User: How can a minibinder grip a helical site where leucines lie among positively charged lysines and arginines? The target is a ketosteroid isomerase-related protein from Bradyrhizobium.

Target: MPSHVDLAKLFLNILGSGNLSSLKDIFSEDIRIEYPGLRAVTGSGKVVLLLKRIFSQFETLRFEALDFIQDGEKLCVTWKNDGRLKTGDAFRNEGATVLHIKNGAIDYVSDYFKYDRKDTQP

Starting binder: NNKIMALLEKLVYDALLEIVDSDEPPEKMDGFHSKEAKKEVKELKKELKKKGISKEEAREIFVKKMLENAKELGIKGVTKKVAERFAKQI

Modelled complex:
């Protein structure tokens, strides 16, 4: 049975993979996501669609998980990423994702970014 | 044409998001309503013209991808007719 850390790593790996439909396999049906600058979204299908829309801009993207801070159902993973936009521009950010994990599924995601959109291109 | 494919994929996700966010059945929807989606359509048209790629080919790809994603994600009511109504704005 995957640990909460294993599930967080899988989540980040899927985001970088381009195969985001598989997120439905690790999300609860009523998952809620809070993404910076957007209204909160509830429902696994809606959350996957939102994530597809956001991550479709990348030609390549890779996440590296750094620290994991767990207390019960809550897990905060810090990370950095790098990649290339489909426009050709290099991209990187760093951040933290707060997850709530219940019964082997993610039911909450909240992202916090280190760099603003204008500062994500080195 | 990575840029054209990226714009088409983004529009597919916008169409499906409009469907799942709507209180109306998909068969009653006549296409994109959001200002952001309409901007994306304008950019796609610009790229198609620039590259000499037919709108008909782009529409076919859009419909195919919209149906595939709806099936994968279990989004009900997304028929070919519904997808074609969204595609007509391309």
């Amino acid at each position: 049975m995957p640990s909460h850390v294993d599930l967080a790593k899988l989540f980040l790996n899927i985001l970088g993979s381009g195969n985001l439909s598989s997120l439905k396999d690790i999300f609860s049906e009523d998952i809620r996501i809070e993404y910076p600058g957007l209204r909160a979204v509830t429902g696994s299908g809606k959350v996957v669609l939102l994530l597809k829309r956001i991550f479709s801009q990348f030609e390549t993207l890779r996440f590296e998980a750094l620290d994991f801070i767990q207390d019960g159902e809550k897990l905060c993973v810090t990370w950095k990423n790098d990649g290339r936009l489909k426009t050709g521009d290099a991209f990187r950010n760093e951040g933290a994702t707060v997850l709530h994990i219940k019964n082997g599924a993610i039911d909450y995601v909240s992202d916090y970014f280190k760099y603003d959109r204008k500062d994500t291109q080195p | 044409n990575n840029k054209i494919m990226a714009l088409l994929e983004k529009l597919v996700y916008d169409a499906l998001l409009e469907i799942v966010d709507s209180d109306e059945p998909p068969e009653k929807m006549d296409g994109f309503h959001s200002k952001e989606a309409k901007k994306e359509v304008k950019e796609l048209k610009k790229e198609l013209k620039k590259k000499g790629i037919s709108k008909e080919e782009a529409r076919e790809i859009f419909v195919k991808k919209m149906l595939e994603n709806a099936k994968e994600l279990g989004i009900k009511g997304v028929t070919k007719k519904v997808a074609e109504r969204f595609a007509k704005q391309i």

Model: It has to cover nonpolar surface while leaving the charges access to water or polar partners. All structures and binding changes discussed here are computed, not measured.

User: Does the binder mutant Leu17→Val outperform the starting design?

Model: No, it is predicted to underperform. Both side chains reach from helix 1 to target Leu49, but binder Val20 loses its contact there. Shorter valine may cover the patch less well.

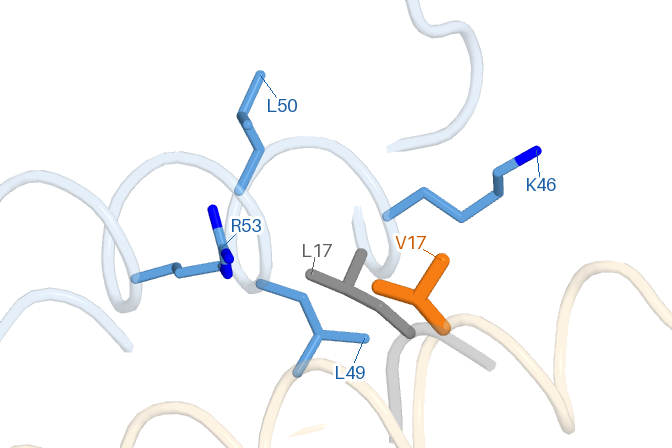
Leu17→Val, with the old side chain gray, the new one orange, and target Lys46, Leu49, Leu50 and Arg53 blue. In every panel, a dashed line is a polar contact in that particular model; the text goes by what most predictions agree on, which may be fewer bonds.

User: Evaluate Lys10→Leu: better binder, worse, or equivalent?

Model: Better, by prediction, so it is kept. Either helix 1 residue rests against target Arg53, and leucine probably helps by doing so without a repelling positive charge.

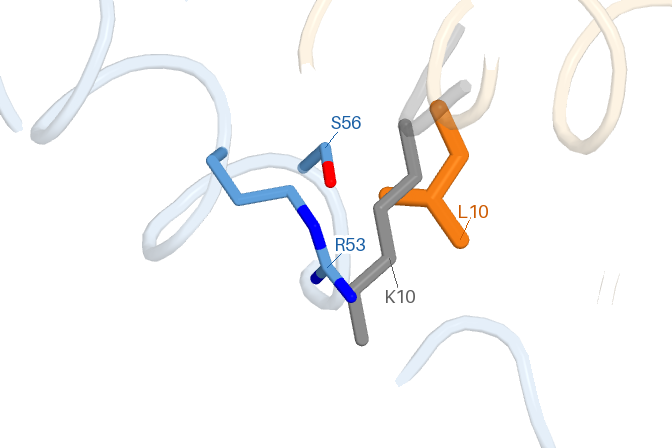
Lys10→Leu beside target Arg53 and Ser56.

User: I'm thinking about Glu40→Leu. Worth it?

Model: Probably, yes. A gain is predicted, and the mutation carries forward. This helix 2 position trades a salt bridge with target Arg53 for a glancing touch, so the contacts don't explain the gain.

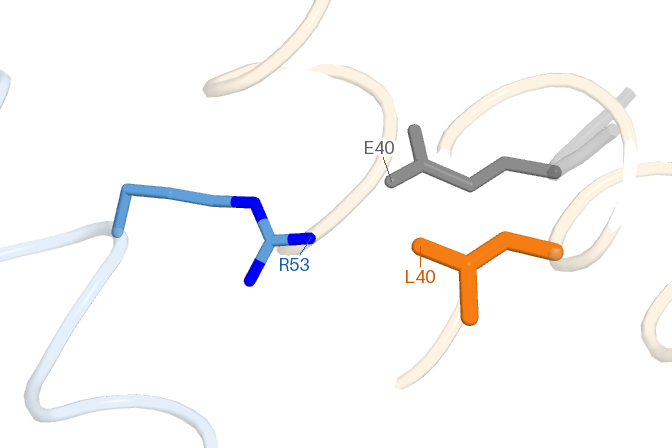
Glu40→Leu beside target Arg53.

User: Does Glu72→Gln outperform the best design so far?

Model: No, weaker binding is expected. On helix 3, glutamine keeps the hydrogen bond to target Ser21 but loses a backbone hydrogen bond with target Lys24. A negative charge may also suit this lysine-rich surface better.

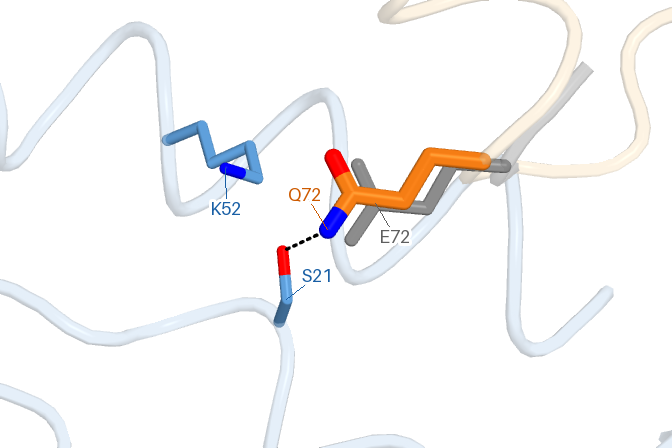
Glu72→Gln with target Ser21 and Lys52.

User: Is Asp14→Glu better, worse, or equivalent?

Model: Far worse in predicted binding. Both acids lie against target Arg53 and form a salt bridge from helix 1, so the contacts leave the drop unexplained.

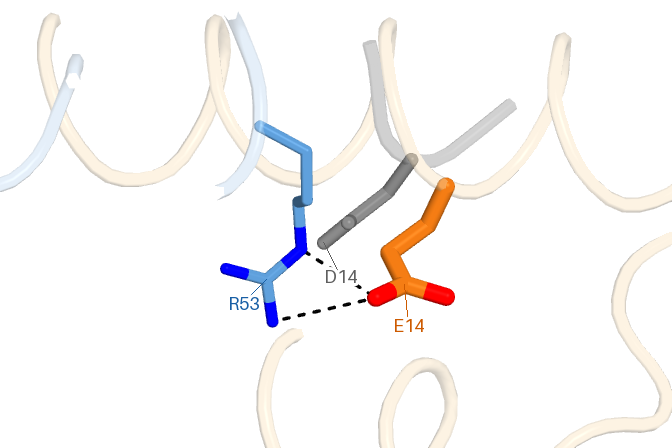
Asp14→Glu beside target Arg53.

User: Is Leu40→Val worth making?

Model: Probably not; binding is predicted to fall sharply. Both residues only graze target Arg53. The cause may lie within the binder, since valine's branching near the backbone suits helices poorly.

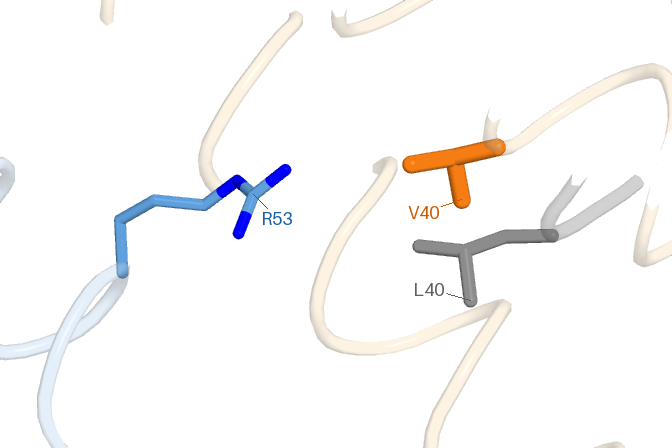
Leu40→Val beside target Arg53.

User: Does the Leu17→Phe mutant beat the best design so far?

Model: No, it is predicted to underperform. Leucine touches target Leu49 and Arg53 in this design, whereas the ring meets target Val41, Lys46 and Leu49. Binder Tyr13 and Val20 each lose a contact, suggesting that the bulk shifts helix 1 unfavorably despite new polar contacts elsewhere.

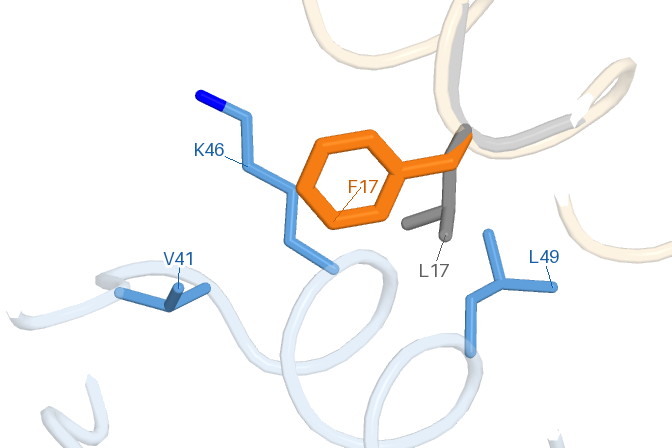
Leu17→Phe with target Val41, Lys46 and Leu49, the old binder laid onto the new pose.

User: Evaluate Leu73→His: better, worse, or equivalent?

Model: A better binder, as modelled, and now the best design so far. On helix 3, histidine retains leucine's contacts with target Val48, Leu49 and Lys52, and adds hydrogen bonds to that lysine and the backbone of target Gly45. Combining packing with polar bonding probably helps. Binder Asp21 and Asp23 also gain contacts with target Arg39.

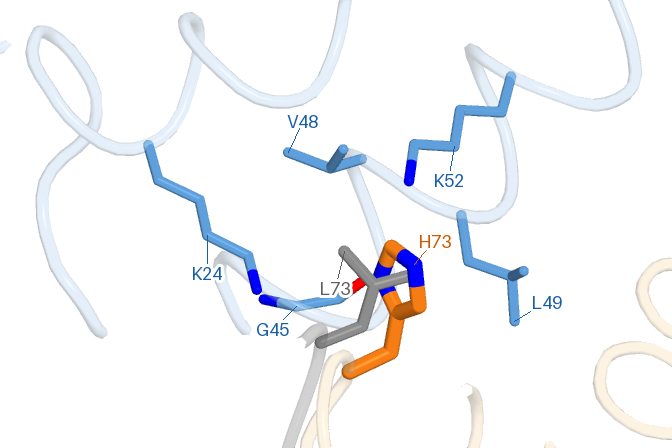
Leu73→His among target Gly45, Val48, Leu49 and Lys52.

User: I'm considering His73→Trp. Worth it?

Model: Probably not; a large loss of binding is predicted. Tryptophan touches target Ser21, Val48 and Lys52, but gives up both hydrogen bonds and the packing against target Gly45 and Leu49. It may be too large to sit where histidine does.

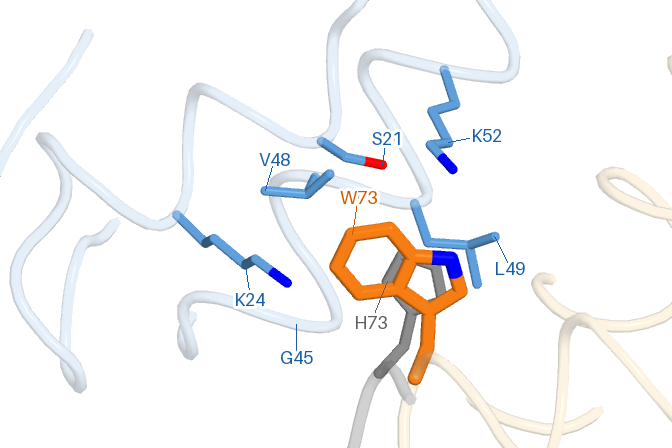
His73→Trp among target Ser21, Gly45, Val48, Leu49 and Lys52.

User: Does Leu17→Lys outperform the best design so far?

Model: No, its computed binding is far weaker. Leucine now spans target Leu49, Leu50 and Arg53, while lysine keeps only Leu50. Lost nonpolar cover and a positive charge near that arginine probably both cost.

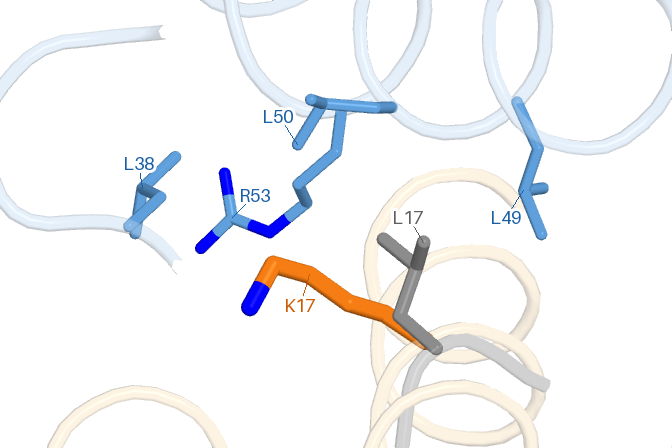
Leu17→Lys with target Leu49, Leu50 and Arg53.

User: How does Glu36→Phe rate: better, worse, or equivalent?

Model: Much worse, by prediction. The salt bridge from this helix 2 position to target Arg53 disappears, and phenylalanine finds no lasting contact to replace it. This charge pair seems to matter.

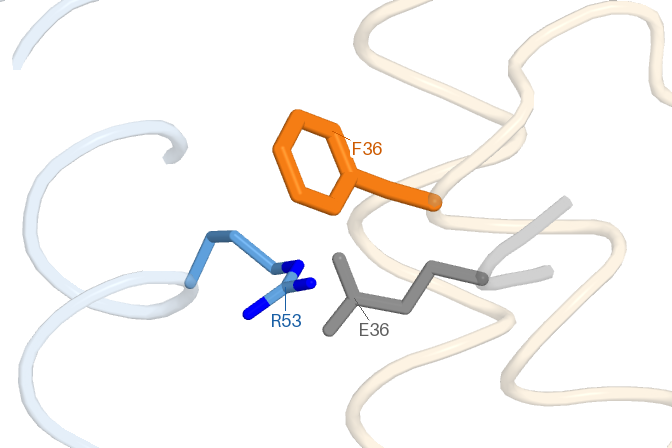
Glu36→Phe with target Arg53.

User: Would His73→Gln be worthwhile?

Model: Probably not; binding is expected to drop steeply. Glutamine merely brushes the target around Gly45 and Lys52, making neither hydrogen bond, and binder Asp21 and Asp23 lose their salt bridges to target Arg39. Polarity apparently isn't enough without the compact ring.

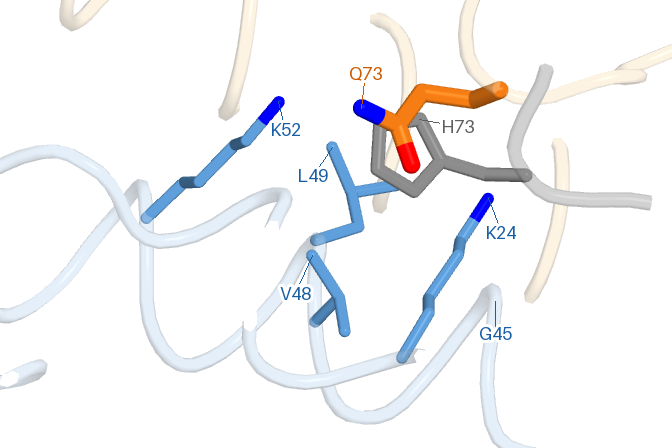
His73→Gln among target Lys24, Gly45, Val48, Leu49 and Lys52.

User: With binder His73 in place, does Asp14→Glu outperform the best design so far?

Model: No, it is again predicted to underperform. The salt bridge to target Arg53 persists, though binder Asp23 loses its own to target Arg39. Both results hint that the shorter acid fits better.

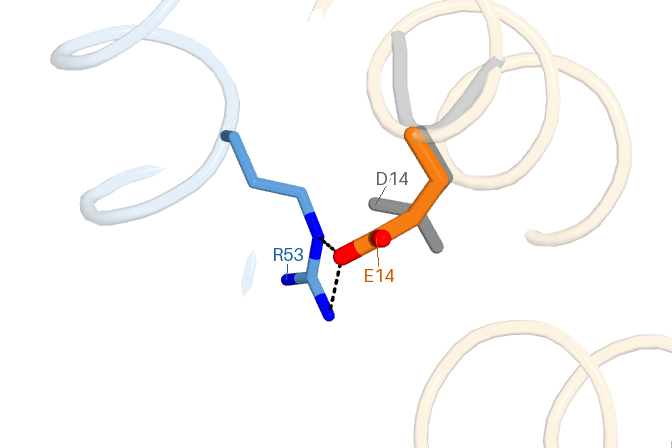
Asp14→Glu with target Arg53.

User: Evaluate Tyr13→Glu: better, worse, or equivalent?

Model: A far worse binder, as modelled. This helix 1 position still touches target Leu49 and Arg53 but leaves target Lys52, which also loses its hydrogen bond with binder His73. Holding a charge against the target's leucine may be costly.

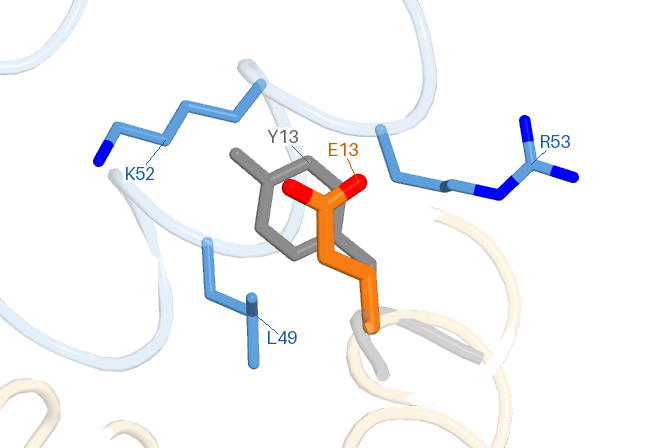
Tyr13→Glu with target Leu49, Lys52 and Arg53.

User: What about Leu10→Tyr? Worth it?

Model: Probably not; binding is predicted to fall. Tyrosine keeps target Arg53, reaches target Ser56 and Gln57, and hydrogen-bonds to that serine's backbone. However, binder Glu36 loses its salt bridge to the arginine, which may outweigh the additions.

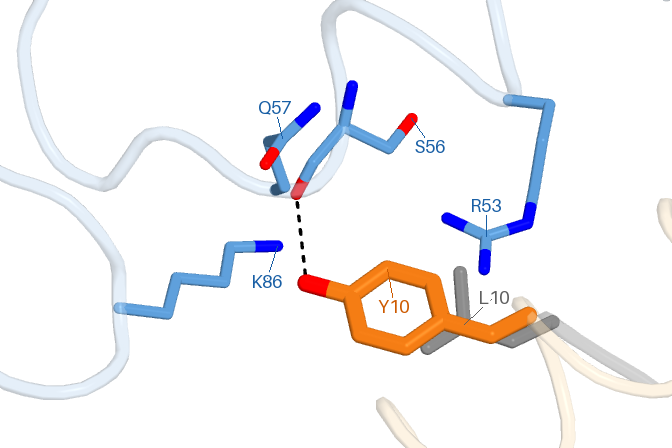
Leu10→Tyr with target Arg53, Ser56 and Gln57.

User: Does the Tyr13→Gln mutant outperform the best design so far?

Model: No, they are predicted to perform alike, so tyrosine stays. Glutamine keeps target Leu49 and Arg53 and loses target Lys52, just as glutamate does. That points to charge, more than the missing ring, as glutamate's problem. Binder Glu36 also loses its salt bridge, and new contacts from binder Val20 and His73 may compensate.

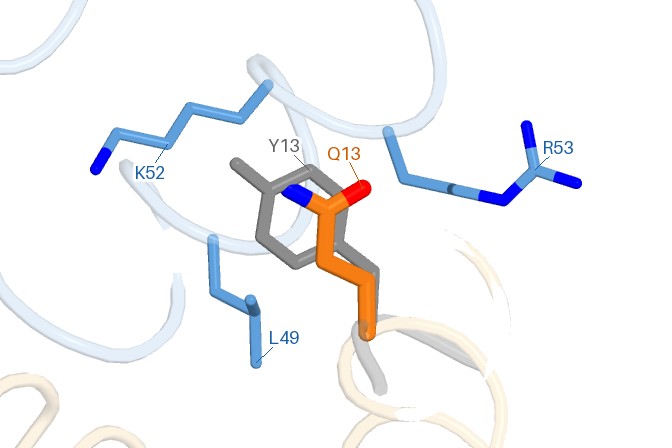
Tyr13→Gln with target Leu49, Lys52 and Arg53.

User: Which design is best overall?

Model: The one carrying Lys10→Leu, Glu40→Leu and Leu73→His. It is predicted to bind far better than the start, with a confidently modelled interface.

Final binder: NNKIMALLELLVYDALLEIVDSDEPPEKMDGFHSKEAKKLVKELKKELKKKGISKEEAREIFVKKMLENAKEHGIKGVTKKVAERFAKQI

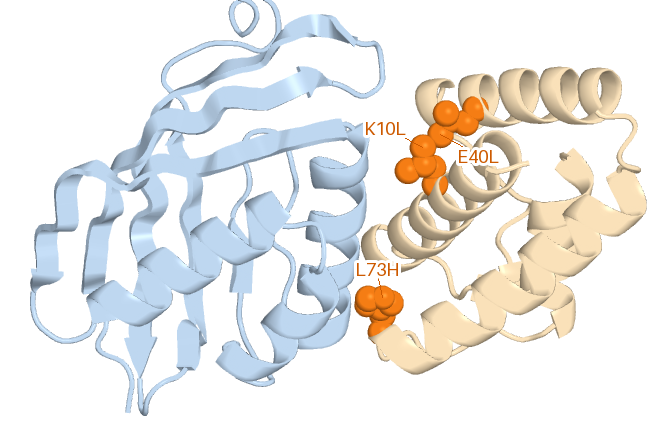
The final complex, with the target pale blue, the binder pale orange and side chains that differ from the start as orange spheres.

User: What does this target want from a binder?

Model: The predictions favor nonpolar cover over target Leu49 and Leu50, with binder Leu17 preferred to valine, phenylalanine or lysine. Beside it, binder position 13 does best uncharged, as tyrosine or glutamine. At binder position 73 they favor histidine, which both packs and hydrogen-bonds between target Gly45 and Lys52.

Around target Arg53, they favor binder Asp14 and Glu36 for salt bridges, and leucine at binder positions 10 and 40. Binder Glu72 pairs with target Lys52, while binder Asp21 and Asp23, neither varied here, pair with target Arg39.

They argue against lysine near target Arg53, a longer acid at binder position 14, valine at 40, and bulky aromatics at 10, 17, 36 or 73. Even on this positively charged site, acids are favored only in particular places, and extra contacts do not guarantee stronger predicted binding.